Mutating a nanobody against Arabidopsis elongation factor 1-gamma 1

The target was the GST C-terminal domain of probable elongation factor 1-gamma 1 from Arabidopsis thaliana: SLIEYAQIEQWIDFSSLEIYASILRWFGPRMGFMPYSAPAEEGAISTLKRALDALNTHLTSNTYLVGHSITLADIITVCNLNLGFATVMTKKFTSEFPHVERYFWTVVNQPNFTKVLGDVKQTEAVPPI

The starting binder was a 119-residue nanobody: EVQLVESGGGLVQPGGSLTLSCAASGSSSTPLVMAWYRQAPGKKRELVAGIFILGQTLYMDSVKGRFTISRDNAKNSVYLQMNSLRAEDTAVYYCAALLNDLPPAPLYWGQGTLVTVSS

The predicted pose of the binder on its target:
């Protein structure tokens, strides 16, 4: 429907601007993509936590972001989360957002995702600077 | 064993073009990030461009509008189309990849391909 299409676009924008951008600002300096700044990293983590809290709240009563099945919103969001889970988002960090954790592992372990992403693993530590 | 193999380097005149290619082998999963770095003599290695699994791109300012990074996820390959080349683009160009299967994931590096821009 038009309402579901609008919701999908809103979640895609949220995922790109709030989740992906924050994760990039956190892991990027540690991988040499940009200079490291402790205040910039603190800001990135704070922004990411706010975004994950909003996502976690939505996922309390929803299996997927829009409607009752996987949409492009989920594909994009899970791929952006995977960037974080693989690099900077340890179990200690993600345990603060249990519905995001459930959602991520539920989706990423489905056959269509496994074909592309393989056996997804979560980082045990934040990369040293 | 994961290996990255670069190709496409060479000698080119100012204003010319080259396409660099890099293939990642030894992993069945699609790299989360693929990137090109370069190192000129006497300088630090620097990011040129990066591309993420969904196609998001990142470029250093001096190459924006001249270089285009792209990837082929089916081949685990990344490409750098370099147009309007300048003498200051002369460097050894390195392919790098971030893989999902070895957390915390170090960057895997290729051996490099030389690009020389000279009259």
């Amino acid at each position: 429907s038009l309402i579901e299409y609008a919701q999908i676009e809103q979640w895609i924008d949220f995922s790109s601007l709030e989740i992906y951008a924050s994760i990039l600002r956190w892991f990027g300096p540690r991988m040499g993509f940009m200079p490291y700044s402790a205040p910039a990293e603190e800001g990135a983590i704070s922004t990411l936590k706010r975004a994950l809290d909003a996502l976690n709240t939505h996922l309390t009563s929803n299996t997927y972001l829009v409607g009752h099945s996987i949409t492009l919103a989920d594909i994009i969001t899970v791929c952006n989360l995977n960037l974080g889970f693989a690099t900077v988002m340890t179990k200690k960090f993600t345990s603060e957002f249990p519905h995001v954790e459930r959602y991520f592992w539920t989706v990423v372990n489905q056959p269509n995702f496994t074909k592309v992403l393989g056996d997804v693993k979560q980082t045990e530590a934040v990369p040293p600077i | 064993e994961v290996q990255l193999v670069e190709s496409g380097g060479g000698l080119v005149q100012p204003g010319g073009s080259l396409t660099l290619s890099c293939a990642a082998s030894g992993s069945s999963s699609t790299p989360l990030v693929m990137a090109w770095y370069r190192q000129a003599p006497g300088k630090k290695r620097e990011l040129v461009a990066g591309i993420f699994i969904l196609g998001q791109t990142l470029y250093m300012d001096s190459v924006k509008g001249r270089f285009t990074i792209s990837r082929d996820n089916a081949k685990n390959s990344v490409y750098l189309q370099m147009n309007s080349l300048r003498a200051e683009d002369t460097a050894v160009y390195y392919c790098a990849a971030l893989l999902n299967d070895l957390p915390p994931a170090p960057l895997y590096w290729g051996q490099g391909t030389l690009v020389t821009v000279s009259s």

The site combined target helices, bearing residues such as Tyr20, Met31, Ile76 and Leu83, with target loops around Phe33 and from Gly118 onward. The nanobody met it with all three binding loops (CDR1, CDR2 and CDR3) and part of its framework. Numbering here is sequential along each chain and follows no antibody scheme. All structures and binding outcomes were predicted by computation, and none was measured.

Step 1. Leu54 to Asp in CDR2 was paired with Leu98 to Ile in CDR3. Leu54 had rested against target Ile76 and Cys79, while Leu98 only grazed target Met31, Leu83 and Thr87. Were the binder to take on both, the predicted result would be a large loss of binding. The variant had no reliable pose. A charge on a nonpolar patch was a plausible cause, though neither mutation was tested alone.

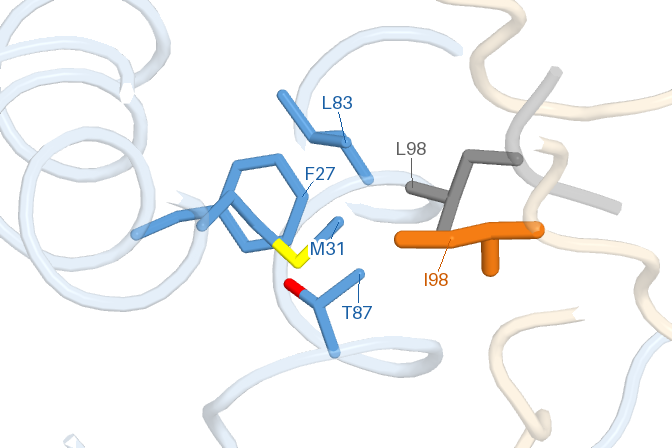
Leu98 to Ile near target Phe27, Met31, Leu83 and Thr87, with the old side chain gray, the new one orange and target residues blue. Throughout, dashed lines are the polar contacts of just the one model drawn; some don't hold up in repeat predictions, and the text doesn't count them.

Step 2. Leu98 to Met changed the same loosely fitted CDR3 residue by itself. The modelled complex bound more tightly than the starting one, and Met98 was carried forward. It lay against target Phe27, Met31 and Thr87, suggesting that a longer, unbranched chain reached surface that leucine could not. Nearby contacts shifted too, and binder Ala105 gained a backbone hydrogen bond with target Ala86.

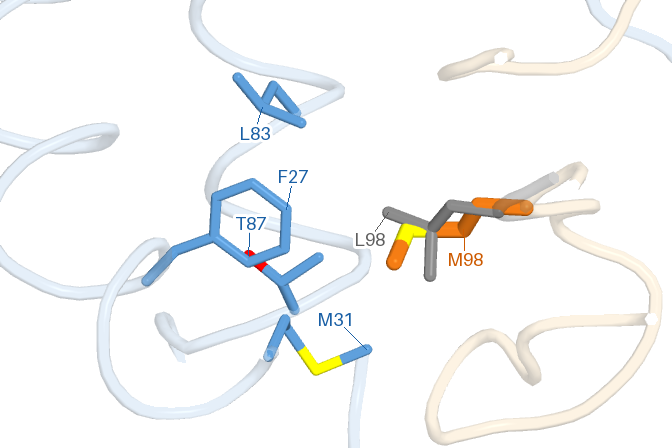
Leu98 to Met near target Phe27, Met31, Leu83 and Thr87.

Step 3. Asn100 to Gln and Ala105 to Ile both enlarged CDR3 residues. Asn100 had hydrogen-bonded to the backbone of target Lys121, and Ala105 sat against target Ala86. Introducing the pair sharply lowered predicted affinity. No dependable pose emerged, so crowding by either side chain was only a guess.

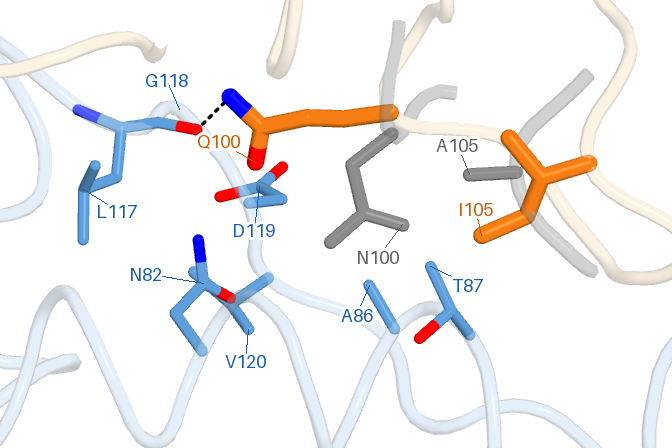
Asn100 to Gln and Ala105 to Ile near target Asn82, Ala86, Thr87 and Leu117.

Step 4. Ser29 to Ile in CDR1 came with Pro103 to Asn in CDR3. Ser29 had touched target Leu117, and Pro103 target Lys121 and Glu124. The computed affinity trailed far behind that of the best design so far. The binder could not be placed with confidence, leaving no contacts to explain the loss.

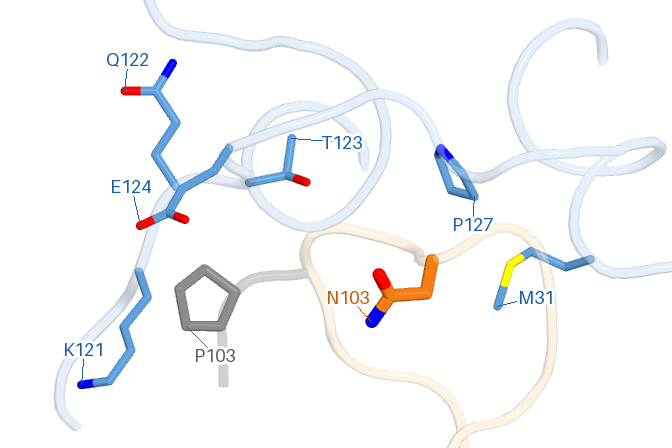
Pro103 to Asn, laid onto the earlier design's pose, near target Lys121, Gln122, Thr123 and Glu124.

Step 5. Leu58 to Ile in CDR2 was combined with Leu102 to Gly in CDR3. Leu58 had leaned on target Phe33, while Leu102 just brushed target Lys121. Predicted affinity improved over the best design so far, and both mutations were kept. The new residues had the same partners as the old, and the backbone bond from binder Ala105 to target Ala86 disappeared, so the contacts did not explain the gain.

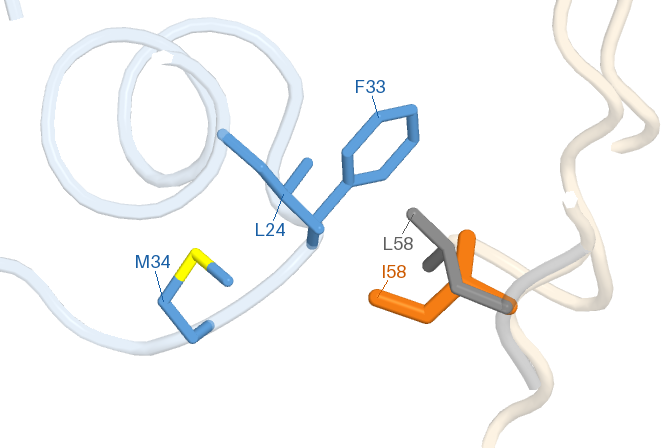
Leu58 to Ile near target Leu24, Phe33 and Met34.

Step 6. Leu54 to Pro altered the CDR2 residue covering target Ile76 and Cys79. A binder with this change would be expected to bind far more weakly. Proline kept the target Cys79 contact but lost Ile76, probably because its ring was too short, and it may also have strained the loop.

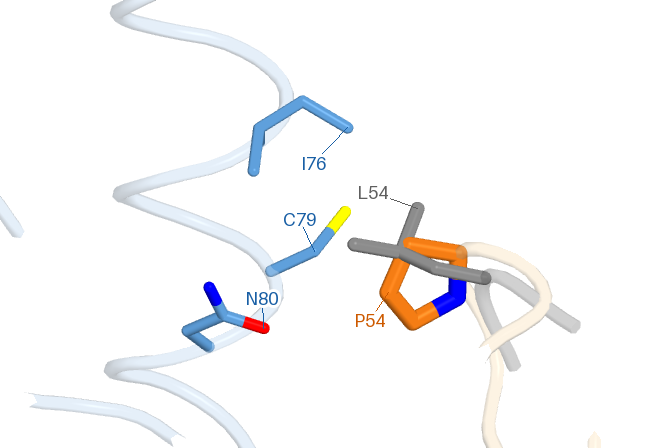
Leu54 to Pro near target Ile76, Cys79 and Asn80.

Step 7. Leu32 to Phe and Leu54 to Phe put aromatic rings in CDR1 and CDR2. Leu32 had scarcely reached target Asn82 and Ala86, while Leu54 sat on target Ile76 and Cys79. The complex was predicted to be much weaker than with the best design so far, and had no trustworthy pose. Either ring may have been too bulky.

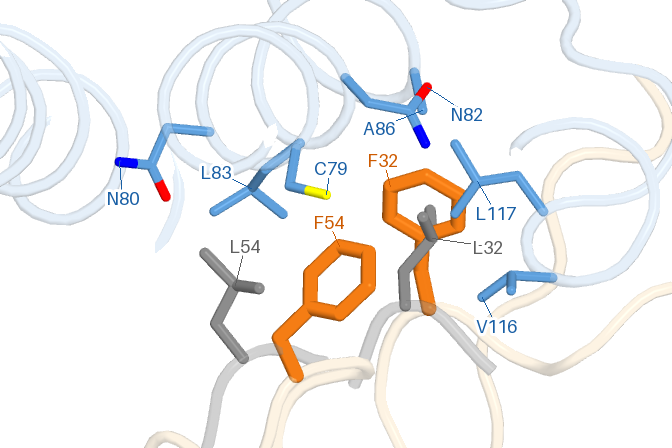
Leu54 to Phe and Leu32 to Phe near target Cys79, Asn80, Asn82 and Ala86.

Step 8. Gln56 to Arg replaced a CDR2 residue that lay against target Tyr20 and hydrogen-bonded to target Asn80. Introducing arginine greatly lowered the modelled affinity. It still touched target Tyr20 but bonded to target Ser16 instead of Asn80. The shorter, neutral amide apparently suited this spot better than a long, charged chain.

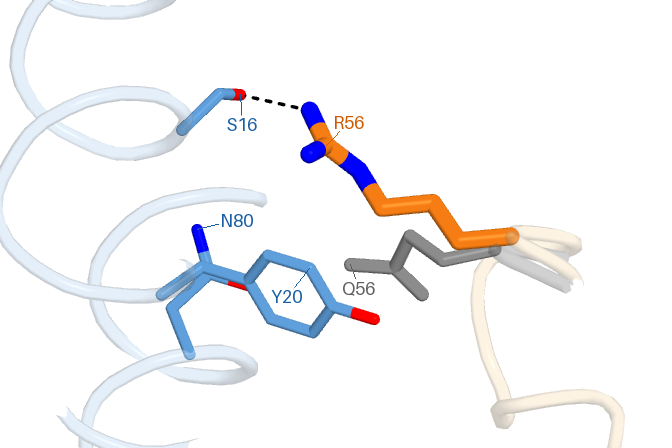
Gln56 to Arg near target Ser16, Tyr20 and Asn80.

Step 9. Thr30 to Asp changed a CDR1 residue that nestled against target Val116 and bonded to its backbone through both main chain and side chain. The predicted affinity fell well short of the best design so far. Asp30 kept the main-chain bond and the packing but lost the side-chain bond. The likely cost was drawing a negative charge out of water beside a nonpolar valine.

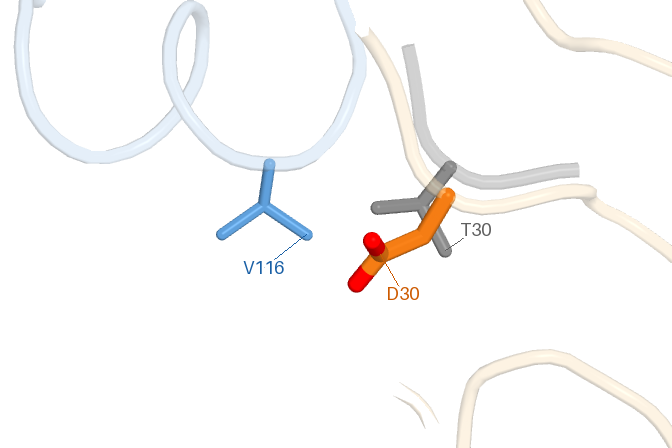
Thr30 to Asp beside target Val116.

Step 10. Ile58 to Phe swapped the CDR2 side chain resting on target Phe33. Computed affinity was greatly diminished versus the best design so far. The ring still met target Phe33, but binder Thr30 lost its packing and side-chain bond with target Val116. The extra bulk may have nudged the whole binder out of position.

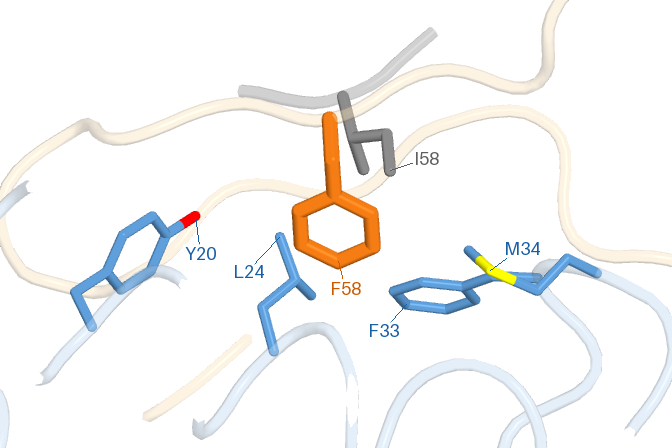
Ile58 to Phe near target Tyr20, Leu24, Phe33 and Met34.

Step 11. Asn100 to Trp changed a CDR3 residue that by now only skimmed target Asn82, Ala86, Leu117 and Asp119 through Lys121. Were the binder to adopt it, a large loss of binding would be expected. No convincing pose was found, perhaps because tryptophan could not fit between the target's helix and loop.

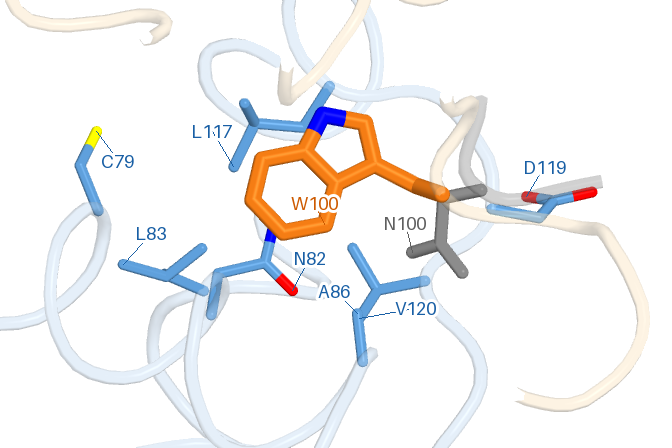
Asn100 to Trp near target Asn82, Ala86, Leu117 and Val120.

Step 12. Phe52 to Tyr added a hydroxyl to the CDR2 ring seated among target Tyr20, Leu24, Phe33 and Leu83. The modelled complex held far less tightly than with the best design so far. Tyr52 bonded to the backbone of target Cys79 but left target Leu24 and Phe33, and binder Gln56 lost its bond to target Asn80. Satisfying the hydroxyl seemed to pull the ring from its hydrophobic seat.

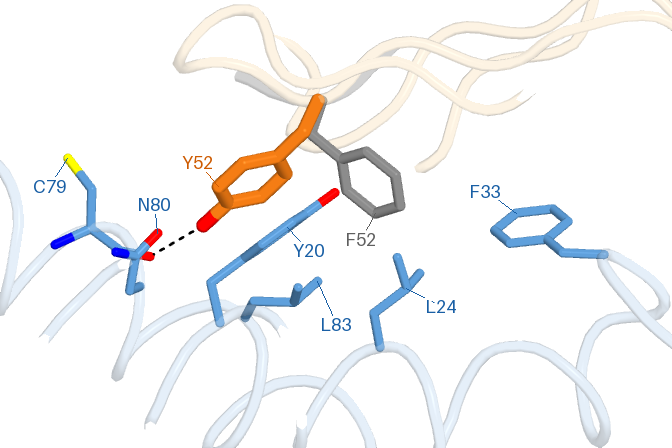
Phe52 to Tyr near target Tyr20, Leu24, Phe33, Cys79 and Leu83.

Step 13. Ser29 to Asp was paired with Asn100 to Gln. Both old residues made only glancing contacts, Ser29 with target Val116 through Gly118 and Asn100 with the neighbors given in step 11. Introducing the pair lowered predicted affinity. Asp29 merely grazed target Gly118, while Gln100 settled against target Ala86. Either the added charge or the added length could have been responsible.

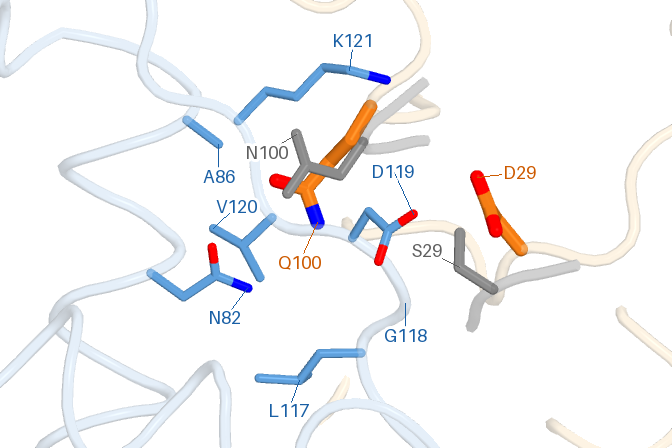
Asn100 to Gln and Ser29 to Asp near target Ala86, Leu117, Gly118 and Lys121.

Step 14. Pro104 to Asn replaced a CDR3 residue in faint contact with target Thr123. The computed affinity roughly equaled that of the best design so far, and proline stayed. Asn104 hydrogen-bonded to target Thr123 and the backbone of target Glu124, but these bonds probably just replaced ones to water.

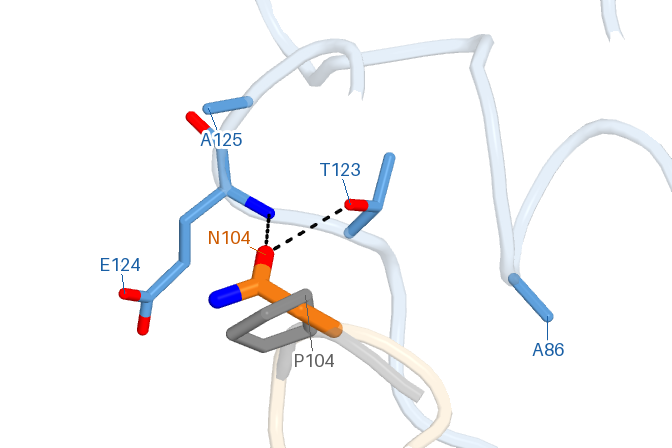
Pro104 to Asn near target Thr123, Glu124 and Ala125.

Step 15. Thr30 to Ile removed the CDR1 hydroxyl that bonded to the backbone of target Val116. Predicted affinity was about unchanged, and threonine stayed. Ile30 preserved the main-chain bond and the packing. The side-chain bond therefore looked dispensable, which pointed to charge as the trouble in step 9.

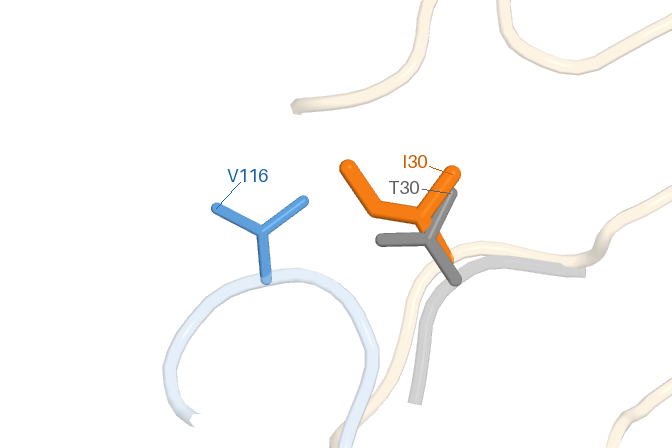
Thr30 to Ile beside target Val116.

Step 16. Phe52 to Val shrank the CDR2 residue lying among target Tyr20, Leu24, Phe33 and Leu83. With this mutation, the binder would be predicted to lose much of its affinity. Valine reached only target Tyr20, presumably leaving most of the hydrophobic pocket unfilled.

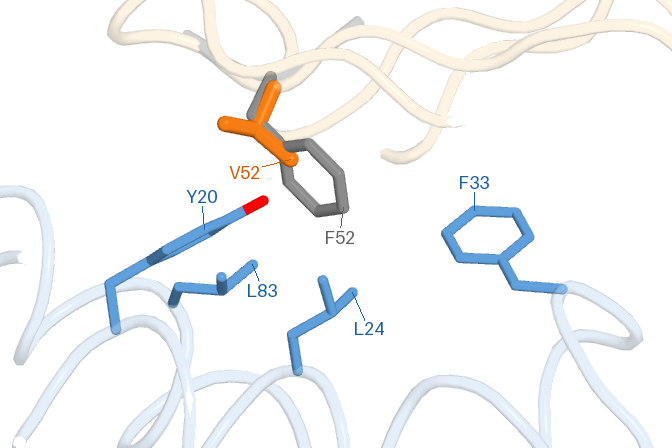
Phe52 to Val near target Tyr20, Leu24, Phe33 and Leu83.

Step 17. Pro104 to Ile revisited the CDR3 position that brushed target Thr123. The variant was predicted to bind more tightly than the best design so far, and took its place. Ile104 pressed against target Ala125 and Pro127. Binder Pro103 also gained a backbone bond with target Glu124, and binder Leu32 closed on target Ala86. Covering nonpolar surface apparently paid where asparagine's hydrogen bonds had not.

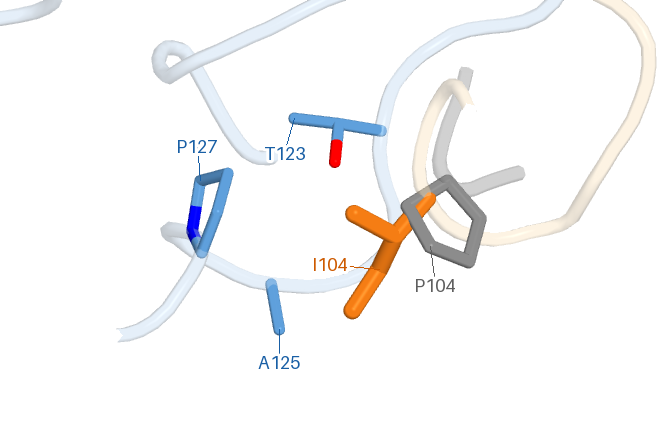
Pro104 to Ile near target Thr123, Ala125 and Pro127.

Step 18. Ser29 to Ala came with Leu54 to Arg. Ser29 had lightly touched target Val116 through Gly118, and Leu54 still covered target Ile76 and Cys79. The expected affinity lagged far behind the best design so far, and the pose was uncertain. Charge on that nonpolar patch was the likelier cause, though the pairing left this open.

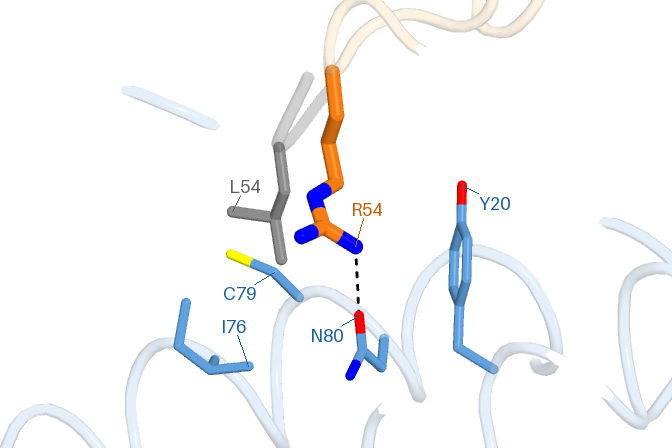
Leu54 to Arg near target Tyr20, Ile76, Cys79 and Asn80.

The best design overall came from step 17 and carried Leu58 to Ile, Leu98 to Met, Leu102 to Gly and Pro104 to Ile. It had a confidently modelled interface and was predicted to bind far better than the start.

Its sequence was: EVQLVESGGGLVQPGGSLTLSCAASGSSSTPLVMAWYRQAPGKKRELVAGIFILGQTIYMDSVKGRFTISRDNAKNSVYLQMNSLRAEDTAVYYCAAMLNDGPIAPLYWGQGTLVTVSS

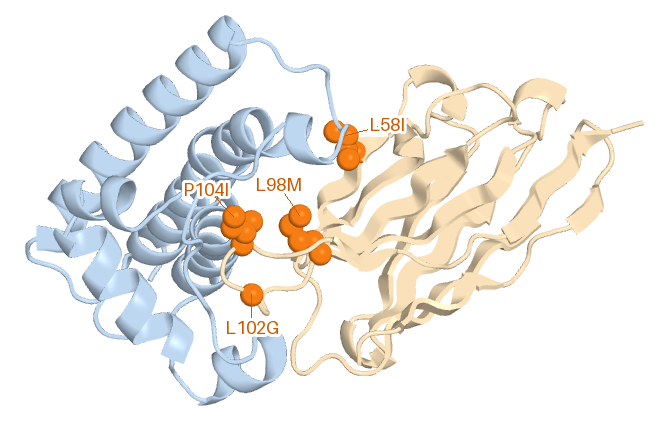
The final complex, with the target pale blue, the binder pale orange and side chains that differ from the start as orange spheres.

The predictions favored a closely fitted, mostly hydrophobic CDR2. Binder Phe52 filled the pocket of target Tyr20, Leu24, Phe33 and Leu83, where neither valine nor tyrosine could stand in. Leucine suited position 54 over target Ile76 and Cys79, glutamine suited 56 opposite target Asn80, and a medium aliphatic chain suited 58 against target Phe33.

In CDR3, they favored nonpolar side chains that turned glancing contacts into close ones: Met98 against target Phe27 and Met31, and Ile104 against target Ala125 and Pro127. In CDR1, either threonine or isoleucine served at position 30, whose backbone bonded to target Val116.

They argued against negative charge at binder position 30, proline at 54, arginine at 56, and aromatic bulk at 58 or 100. Charged or aromatic residues at 54 also looked unfavorable, though they appeared only in paired mutations. New side-chain hydrogen bonds at 52, 56 and 104 brought no predicted gain, so the better bet on this target was snug nonpolar packing that left existing CDR2 contacts largely in place.